The target here is a PepSY domain-containing protein from Gammaproteobacteria, and the sequence shown may be only one domain of it. The binder is a 70-residue minibinder, changed step by step, with each mutant compared against the best design so far, which I'll call the parent. Everything below, structures and outcomes alike, comes from computed predictions, and nobody has measured an affinity.

Target sequence: MKKLTAFILGFSLTLASPQLLAHSDHSDAEPITHDEASTKSQQVLEKLVSSKKLAGSWSLAKAKDLSPKKSHHGDTVWVALFVNADEKDGNKQHLYIVLDEVGNVLSAEHTEKL

Starting binder sequence: SLRREREREFLAEVEALGLSPEDMAFVRRNADSLFYYNANEQGGLLDPDDPADREAFERVLAEAKRLAAQ

Predicted structure:
């Protein structure tokens, strides 16, 4: 967990400020744009590489697709597909980063699970 | 919602780590924030059988407990 600084700040506000937690629920968040979703998904990919969850060859991957999709619950989410042909395990050559409408990460997995 | 489903899956993964009852209660009370951090910083990848994932989560948990105590 090399990037705890942002978590610590956000977590402190959540725990130390019950009133802020109640006011900052879903009411203040705005849907993100396609460009914002692109930037966020790229940042998630970079974090996975820097934390060694993904091999360094993933640092060159670009989003092959980025589109809103419906989950099986009916939620609209952003799905970013990254492809890395250099990954030796064929089952791991696709990475799906899923964001909610306001840009919170929901998952990063090698199968599209919606 | 998909968020709640992923949060439930995250909690199941944390439970499989075998934390003390007190630590697991802390996780359940703070599930939203811990899920958010894990998803945003680790991409939601917590494999309870992977020692690196266990160690990383335990560090996050220790820091979260320190922040809650200040």
């Amino acid at each position: 967990m090399k990037k705890l600084t942002a978590f610590i700040l956000g977590f402190s506000l959540t725990l130390a400020s019950p009133q802020l937690l109640a006011h900052s629920d879903h009411s203040d968040a705005e849907p993100i744009t396609h460009d914002e979703a692109s930037t966020k998904s790229q940042q998630v990919l970079e974090k996975l590489v820097s934390s060694k969850k993904l091999a360094g060859s993933w640092s060159l991957a670009k989003a092959k697709d980025l589109s809103p999709k419906k989950s099986h619950h009916g939620d609209t989410v952003w799905v970013a597909l990254f492809v890395n042909a250099d990954e030796k395990d064929g089952n791991k050559q696709h990475l799906y980063i899923v964001l909610d409408e306001v840009g919170n990460v929901l998952s990063a997995e090698h199968t599209e699970k919606l | 919602s998909l968020r709640r489903e992923r949060e439930r899956e995250f909690l199941a993964e944390v439970e499989a780590l075998g934390l003390s009852p007190e630590d697991m209660a802390f996780v359940r009370r703070n599930a939203d924030s811990l899920f958010y951090y894990n998803a945003n910083e680790q991409g939601g990848l917590l494999d309870p059988d992977d020692p690196a994932d266990r160690e990383a989560f335990e560090r996050v948990l220790a820091e979260a407990k320190r922040l809650a105590a200040q």

The site on the target mixes greasy and charged surface. Leu106, Ala108 and Glu109 sit on a strand, with Ser71 and Asp75 also in strands. His72, His73, Val105, Lys113 and Leu114 lie in loops. Lysines ring the area: Lys40 and Lys47 on helices, Lys53 and Lys113 in loops.

The starting binder met this with three helices. On helix 1, Leu2 packed on the target's Ser71, His73, Leu106 and Leu114, Glu5 hydrogen-bonded to His72 and His73, and Arg6 held the backbone of Lys113. On helix 2, Phe35 packed on Leu106 and Glu41 formed a salt bridge with Lys47. In the loop that follows, Gly43 paired backbone to backbone with the target's Ala108. Asp53, on helix 3, bridged to Lys53.

## Mutant 1: positions 5, 43 and 64

It was a triple mutant, with leucine in place of Glu5, tryptophan in place of Gly43 and methionine in place of Ala64, and predicted binding worsened by a wide margin. The parent stayed as it was. In the parent, Glu5 hydrogen-bonded to the target's His72 and His73, Gly43 made its backbone pairing with Ala108, and Ala64 had no steady contact. The mutant's pose was too uncertain to read new contacts from. Leucine can't replace glutamate's hydrogen bonds, which may be part of the loss, but the three mutations can't be separated.

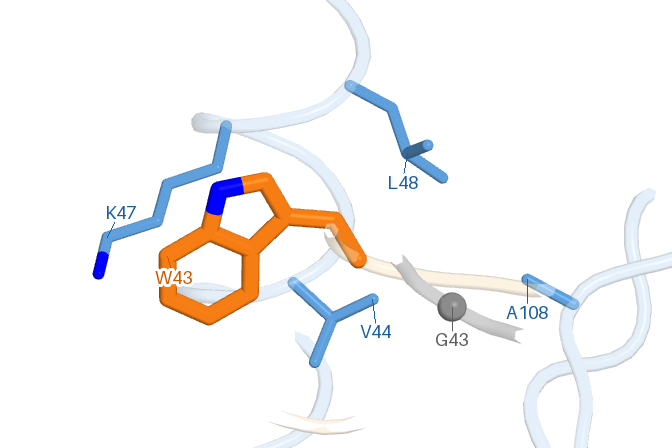
Tryptophan in place of Gly43 (old side chain gray, new one orange), with the target's Val44, Lys47, Leu48 and Ala108 in blue. Here and below, any dashes link polar atoms that lie close in one sampled model; a bond that most other predictions lack is treated as absent in the text.

## Mutant 2: position 33

Alanine in place of Ser33, on helix 2, seemed inconsequential for predicted binding. The parent kept its serine. Ser33 had packed on the target's Phe11; in a somewhat shifted pose, Ala33 packed on Leu20 instead. Both side chains are small, and one modest contact was exchanged for another, which probably explains the level result.

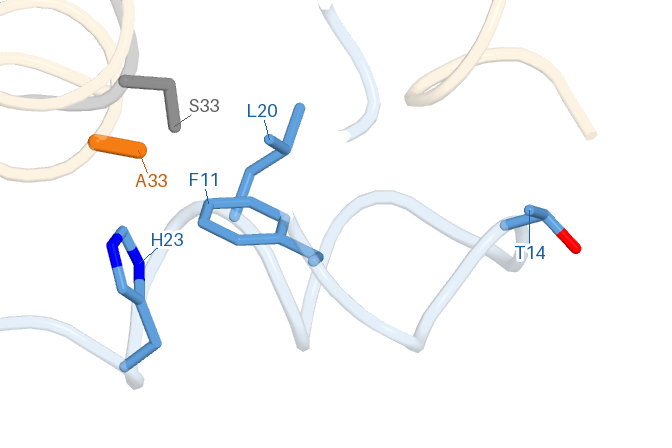
Alanine in place of Ser33, with the target's Phe11, Thr14, Leu20 and His23.

## Mutant 3: positions 2, 43 and 70

Against the parent as baseline, phenylalanine in place of Leu2, serine in place of Gly43 and asparagine in place of Gln70 together lowered predicted affinity sharply. The parent was retained. Phe2 kept much of the leucine's role, including packing on the target's Ser71, Leu106 and Leu114 and the backbone hydrogen bond to Asp75, but swapped His73 for Val98. Ser43 packed on Leu48 where Gly43 had paired with Ala108. Position 70 had no steady contact either way. The pose shifted, and Arg6 lost its hydrogen bond to the backbone of Lys113. The lost polar contacts at positions 43 and 6 are plausible culprits, though no single mutation can be blamed.

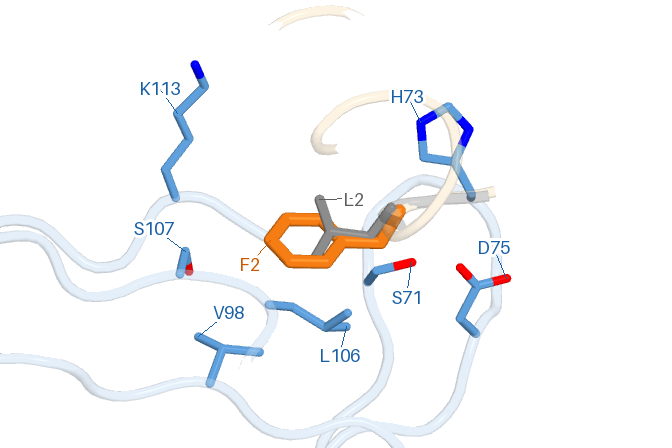
Phenylalanine in place of Leu2, with the target's Ser71, His73, Asp75, Val98, Leu106, Ser107 and Lys113.

## Mutant 4: positions 36, 37 and 41

The mutant with arginine in place of Tyr36, isoleucine in place of Tyr37 and aspartate in place of Glu41 was predicted to outperform its parent, and became the new parent. The contacts don't make the reason obvious. Tyr36 had packed on the target's Asn104, while Arg36 had no steady partner. Tyr37 had packed on Leu4 and Phe7, while Ile37 only grazed Phe11. Asp41 kept the salt bridge with Lys47. The pose shifted, and the binder's Gln42 now packed on Lys53, a small gain that may have helped. All three mutations were carried forward without showing which one mattered.

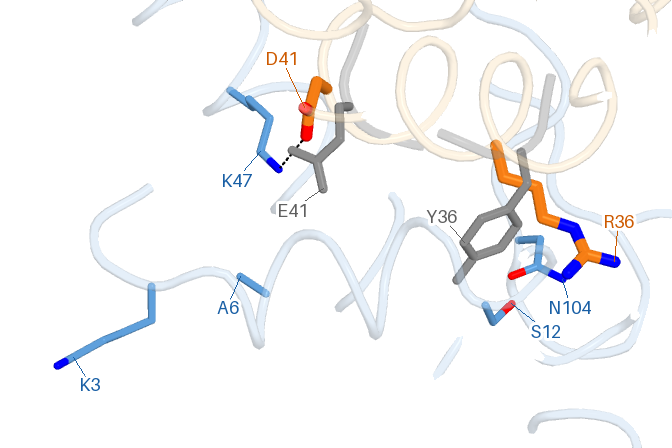
Aspartate in place of Glu41 and arginine in place of Tyr36, with the target's Lys3, Ala6, Ser12, Lys47 and Asn104.

## Mutant 5: positions 34, 43 and 67

Methionine in place of Leu34, leucine in place of Gly43 and alanine in place of Leu67, placed together in the parent, shifted predicted binding strongly in the unfavorable direction. The parent didn't change. Position 34 had no steady contact before or after. Leu43 packed on the target's Val44, Lys47 and Leu48, but the backbone pairing with Ala108 was gone. On helix 3, Leu67 had packed on Leu4 and Phe7; Ala67 reached only Ile8. Gln42 also lost Lys53. Alanine offers less greasy surface than leucine, so the trim at 67 may have contributed alongside the change at 43.

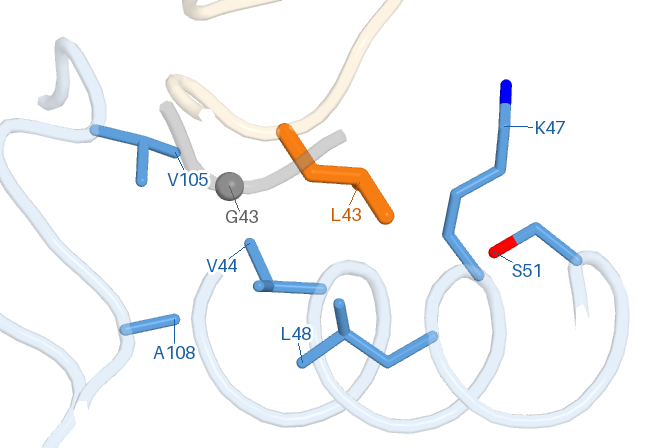
Leucine in place of Gly43, with the target's Val44, Lys47, Leu48, Ser51, Val105 and Ala108.

## Mutant 6: position 3

Taken on its own, methionine in place of Arg3, near the start of helix 1, appeared to disfavor binding in the predictions. The parent kept its arginine. The direct contact barely explains this, since Arg3 and Met3 both packed on the target's Leu106. Around it, the pose shifted: Glu9 gained a salt bridge with Lys113 and Ile37 gained packing on Leu15, while Phe35 came off Leu106. Losing that aromatic contact is one possible cost, but the contacts leave the result largely open.

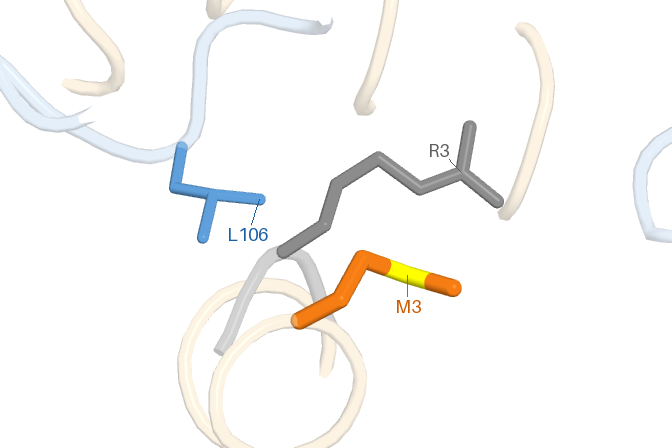
Methionine in place of Arg3, with the target's Leu106.

## Mutant 7: position 45

The single mutation here was glutamine in place of Leu45, in the loop after helix 2, and predicted binding improved. This mutant became the new parent. Leu45 had packed on the target's Lys53. Gln45 instead hydrogen-bonded to Glu109 and packed against it, with some shift in the pose. A polar, uncharged side chain probably suits this charged patch better than a greasy one.

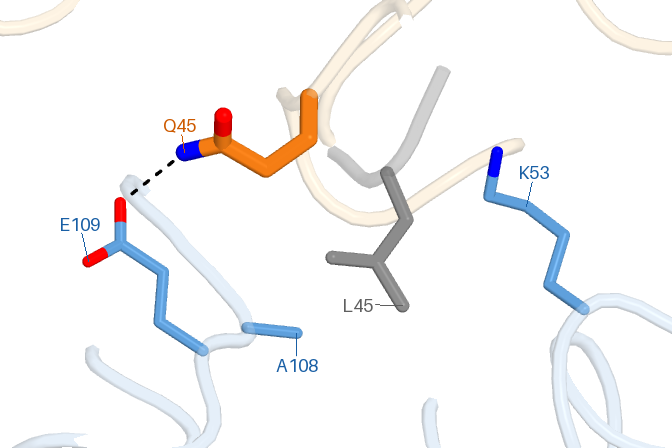
Glutamine in place of Leu45, with the target's Lys53, Ala108 and Glu109.

## Mutant 8: positions 3, 45 and 60

Asparagine in place of Arg3, aspartate in place of Gln45 and alanine in place of Val60 seemed, as a set, strongly unfavorable to predicted binding. The parent stood. It had Arg3 packed on the target's Leu106 and Gln45 hydrogen-bonded to Glu109, while Val60 had no steady contact. No trustworthy pose came out for the mutant. Aspartate would bring a negative charge towards Glu109, itself negative, so repulsion is a reasonable suspicion, but the set doesn't isolate it.

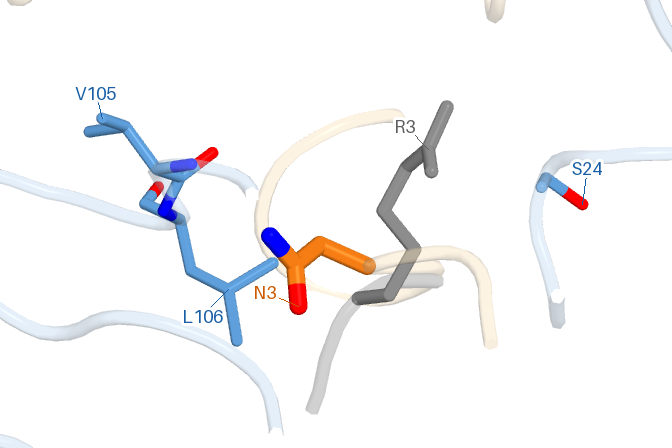
Asparagine in place of Arg3, laid onto the parent's pose, with the target's Ser24, Val105 and Leu106.

## Mutant 9: positions 5, 36 and 39

Measured against the parent, alanine in place of Glu5, lysine in place of Arg36 and glycine in place of Ala39 together lowered predicted affinity by a large amount. Nothing was carried forward. Glu5 had hydrogen-bonded to the target's His72 and His73, Arg36 had only light contact with Ser24 and Asn104, and Ala39 had packed on Val105. The mutant's own interface couldn't be modelled with confidence. Alanine has no polar group to offer the two histidines, which may account for some of the drop.

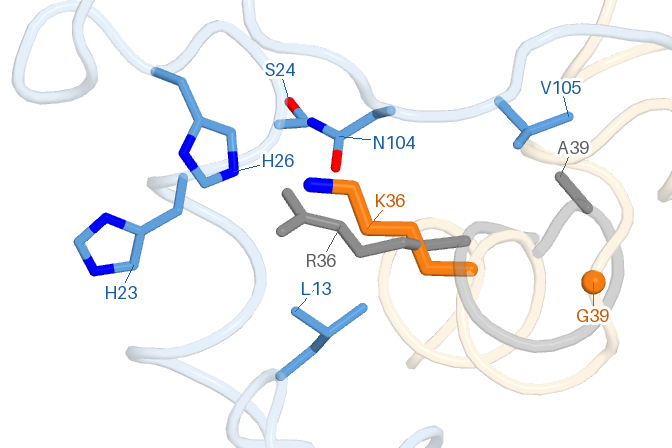
Lysine in place of Arg36 and glycine in place of Ala39, laid onto the parent's pose, with the target's Leu13, His23, Ser24, His26, Asn104 and Val105.

## Mutant 10: positions 6, 36 and 42

The mutant with asparagine in place of Arg6, asparagine in place of Arg36 and lysine in place of Gln42 fell far short of its parent in predicted binding. The parent was kept. There, Arg6 packed on the target's Lys113 and hydrogen-bonded to its backbone, despite the like charges nearby. Arg36 made slight contact with Ser24 and Asn104, and Gln42 packed on Lys53. The mutant gave no dependable pose. Lysine at 42 would face another lysine, so charge repulsion may have played a part, though the three changes remain tangled.

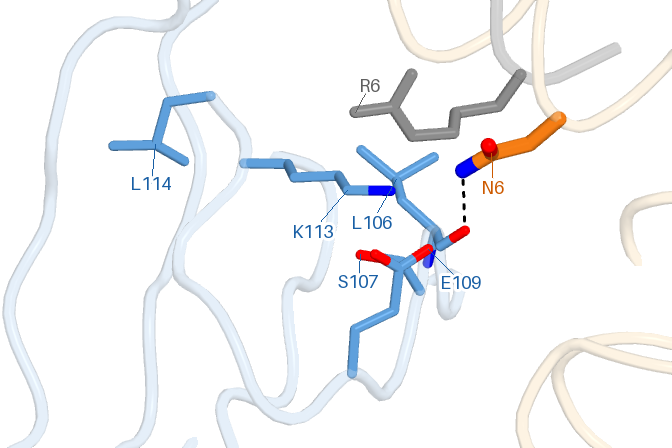
Asparagine in place of Arg6, with the target's Leu106, Ser107, Glu109, Lys113 and Leu114.

## Mutant 11: positions 9, 41 and 43

Tyrosine in place of Glu9, tryptophan in place of Asp41 and serine in place of Gly43, introduced together, moved predicted binding heavily in the wrong direction. The parent held its place. Glu9 had bridged to the target's Lys113 while sitting near the like-charged Glu109; Tyr9 had no steady contact. Trp41 only brushed Leu9, Leu13 and Lys47, where Asp41 had made a salt bridge with Lys47. Ser43 packed on Leu48 and lost the backbone pairing with Ala108. Arg6, Gln42 and Gln45 each lost contacts too. Neutral side chains can't replace the two salt bridges, a likely part of the damage.

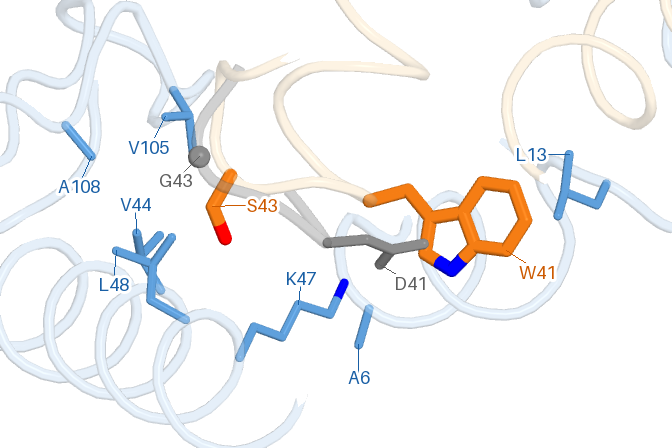
Serine in place of Gly43 and tryptophan in place of Asp41, with the target's Ala6, Leu13, Val44, Lys47, Leu48, Val105 and Ala108.

## Mutant 12: positions 32, 33 and 37

Taken as a group, glutamate in place of Asp32, glycine in place of Ser33 and tyrosine in place of Ile37 appeared to disfavor predicted binding strongly. The parent carried on. Asp32 had lightly touched the target's Ser24, Ser33 had packed on Leu20, and Ile37 had no steady contact. The mutant's pose was unreliable. Those modest contacts don't explain so large a drop; glycine loosening helix 2 is one possibility.

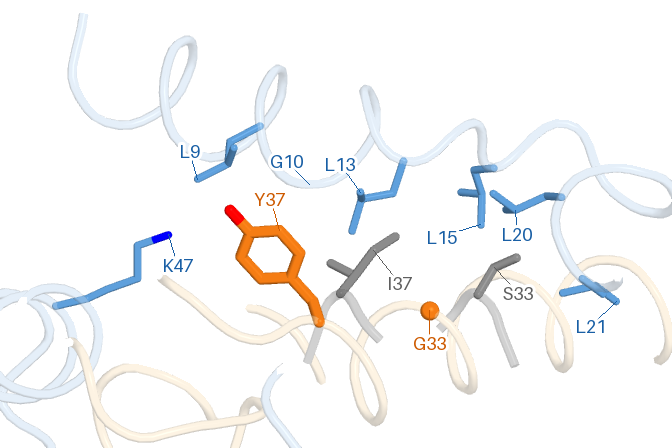
Tyrosine in place of Ile37 and glycine in place of Ser33, laid onto the parent's pose, with the target's Leu9, Gly10, Leu13, Leu15, Leu20, Leu21 and Lys47.

## Mutant 13: positions 16, 33 and 34

This mutant combined arginine in place of Ala16, alanine in place of Ser33 and isoleucine in place of Leu34, and its predicted binding improved. It became the new parent. Positions 16 and 34 had no steady target contact before or after. Ala33 packed on the target's Leu20, as serine had, and also on His23. Nearby, Arg36 now packed on His23 and Ser24 and hydrogen-bonded to the backbone of Ser24, while Asn40 lost its hydrogen bond to Lys40. The better-anchored Arg36 may explain the gain, but which mutation brought it about is unclear.

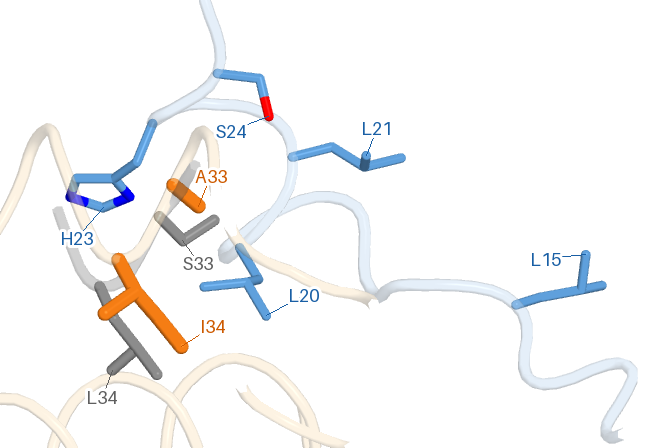
Alanine in place of Ser33 and isoleucine in place of Leu34, with the target's Leu15, Leu20, Leu21, His23 and Ser24.

## Mutant 14: position 41

Glutamate in place of Asp41 seemed unfavorable to predicted binding when made alone in the parent. Aspartate stayed. Both acids formed the salt bridge with the target's Lys47, so charge isn't the difference. The pose shifted, however: Ala33 and Leu67 moved onto Leu4, Asn30 and Ala33 left Leu20, and Arg36 left His23. Glutamate is one carbon longer, and that extra length may have disturbed the fit.

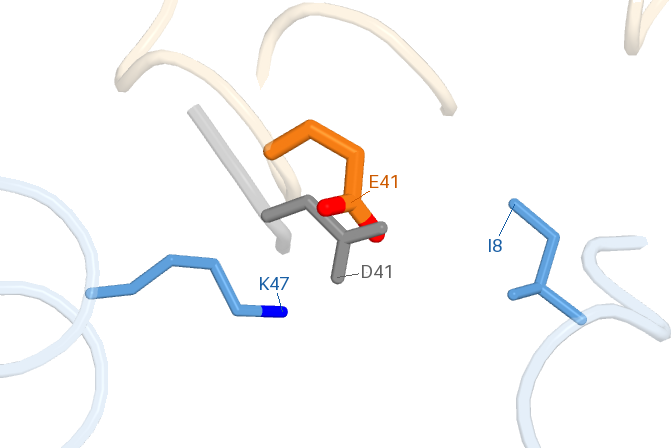
Glutamate in place of Asp41, with the target's Ile8 and Lys47.

## Mutant 15: positions 1, 30 and 39

Relative to the parent, histidine in place of Ser1, isoleucine in place of Asn30 and isoleucine in place of Ala39 together cut predicted affinity severely. The parent was left alone. Ser1 had lightly touched the target's His73 and Asp75, Asn30 had packed on Leu20, and Ala39 had packed on Val105. No clear pose emerged for the mutant. Isoleucine is much bulkier than alanine and may crowd the contact at 39, but the other two mutations could matter as much.

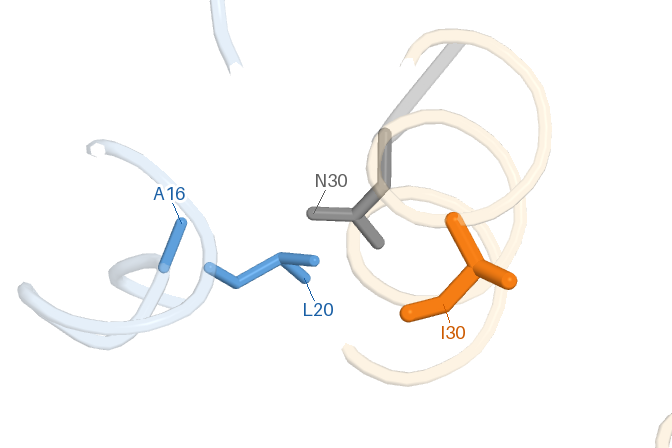
Isoleucine in place of Asn30, laid onto the parent's pose, with the target's Ala16 and Leu20.

## Mutant 16: position 68

The mutant with valine in place of Ala68, on helix 3, paralleled its parent in predicted binding. Alanine was kept. Ala68 had only skimmed the target's Ser17 and Leu20, and Val68 had no steady contact. Asn30 and Ala33 also came off Leu20, and Asp32 came off Ser24. Those losses would suggest some harm, so the contacts don't explain the even result.

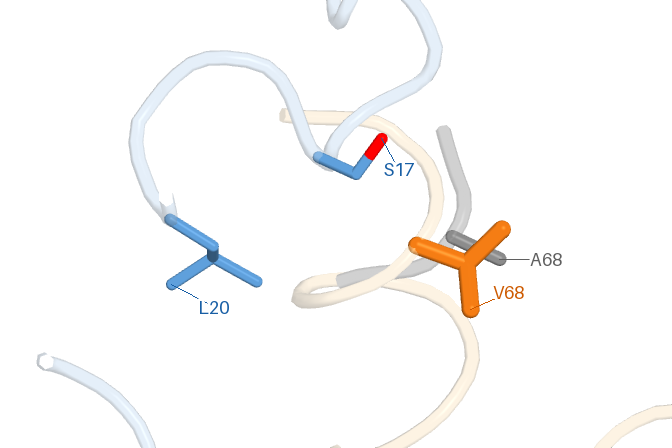
Valine in place of Ala68, with the target's Ser17 and Leu20.

## Where it ended up

The best design overall was mutant 13, predicted to bind far better than the starting binder. It carries Arg16, Ala33, Ile34, Arg36, Ile37, Asp41 and Gln45.

Final binder sequence: SLRREREREFLAEVERLGLSPEDMAFVRRNADAIFRINANDQGGQLDPDDPADREAFERVLAEAKRLAAQ

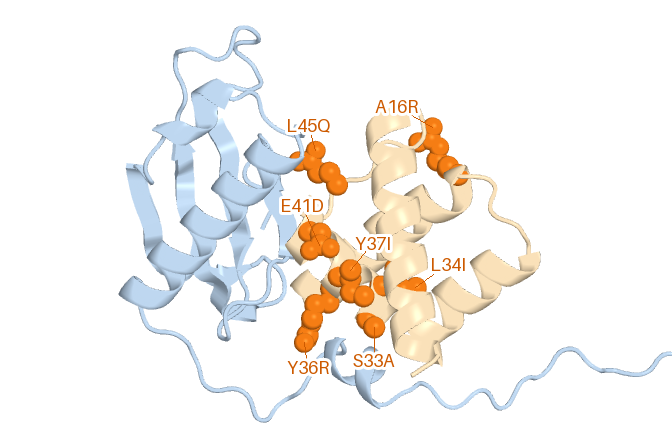
The whole final complex, target pale blue and binder pale orange, with the side chains that differ from the start as orange spheres.

## What this target wants from a binder

The predictions favor a greasy anchor flanked by well-matched charges. Leu2 and Phe35 cover the target's Leu106, with Arg3 alongside; methionine at position 3 was worse even on its own. Leu67 adds greasy contact with Leu20.

Around that core, the predictions favor polar partners. Glu5 serves His72 and His73, and Arg6 holds the backbone of Lys113. Arg36 reaches the backbone of His23 and Ser24 and bridges to Asp25. Replacements at 5, 6 and 36 failed only in groups, so their individual weight is uncertain.

Two preferences rest on single mutations: aspartate over glutamate at 41, facing Lys47, and glutamine over leucine at 45, beside Glu109. Asp53 and Gln42 both engage Lys53, and adding positive charge there looks unwise.

Gly43 deserves caution. Tryptophan, serine and leucine there all came in mutants that did far worse, consistent with a need for its backbone pairing with Ala108, though none was tested alone. Ala39, against Val105, likewise sat in failing groups when made smaller or larger. Positions 33 and 68 look more forgiving: serine to alanine and alanine to valine, respectively, each left predicted binding about level.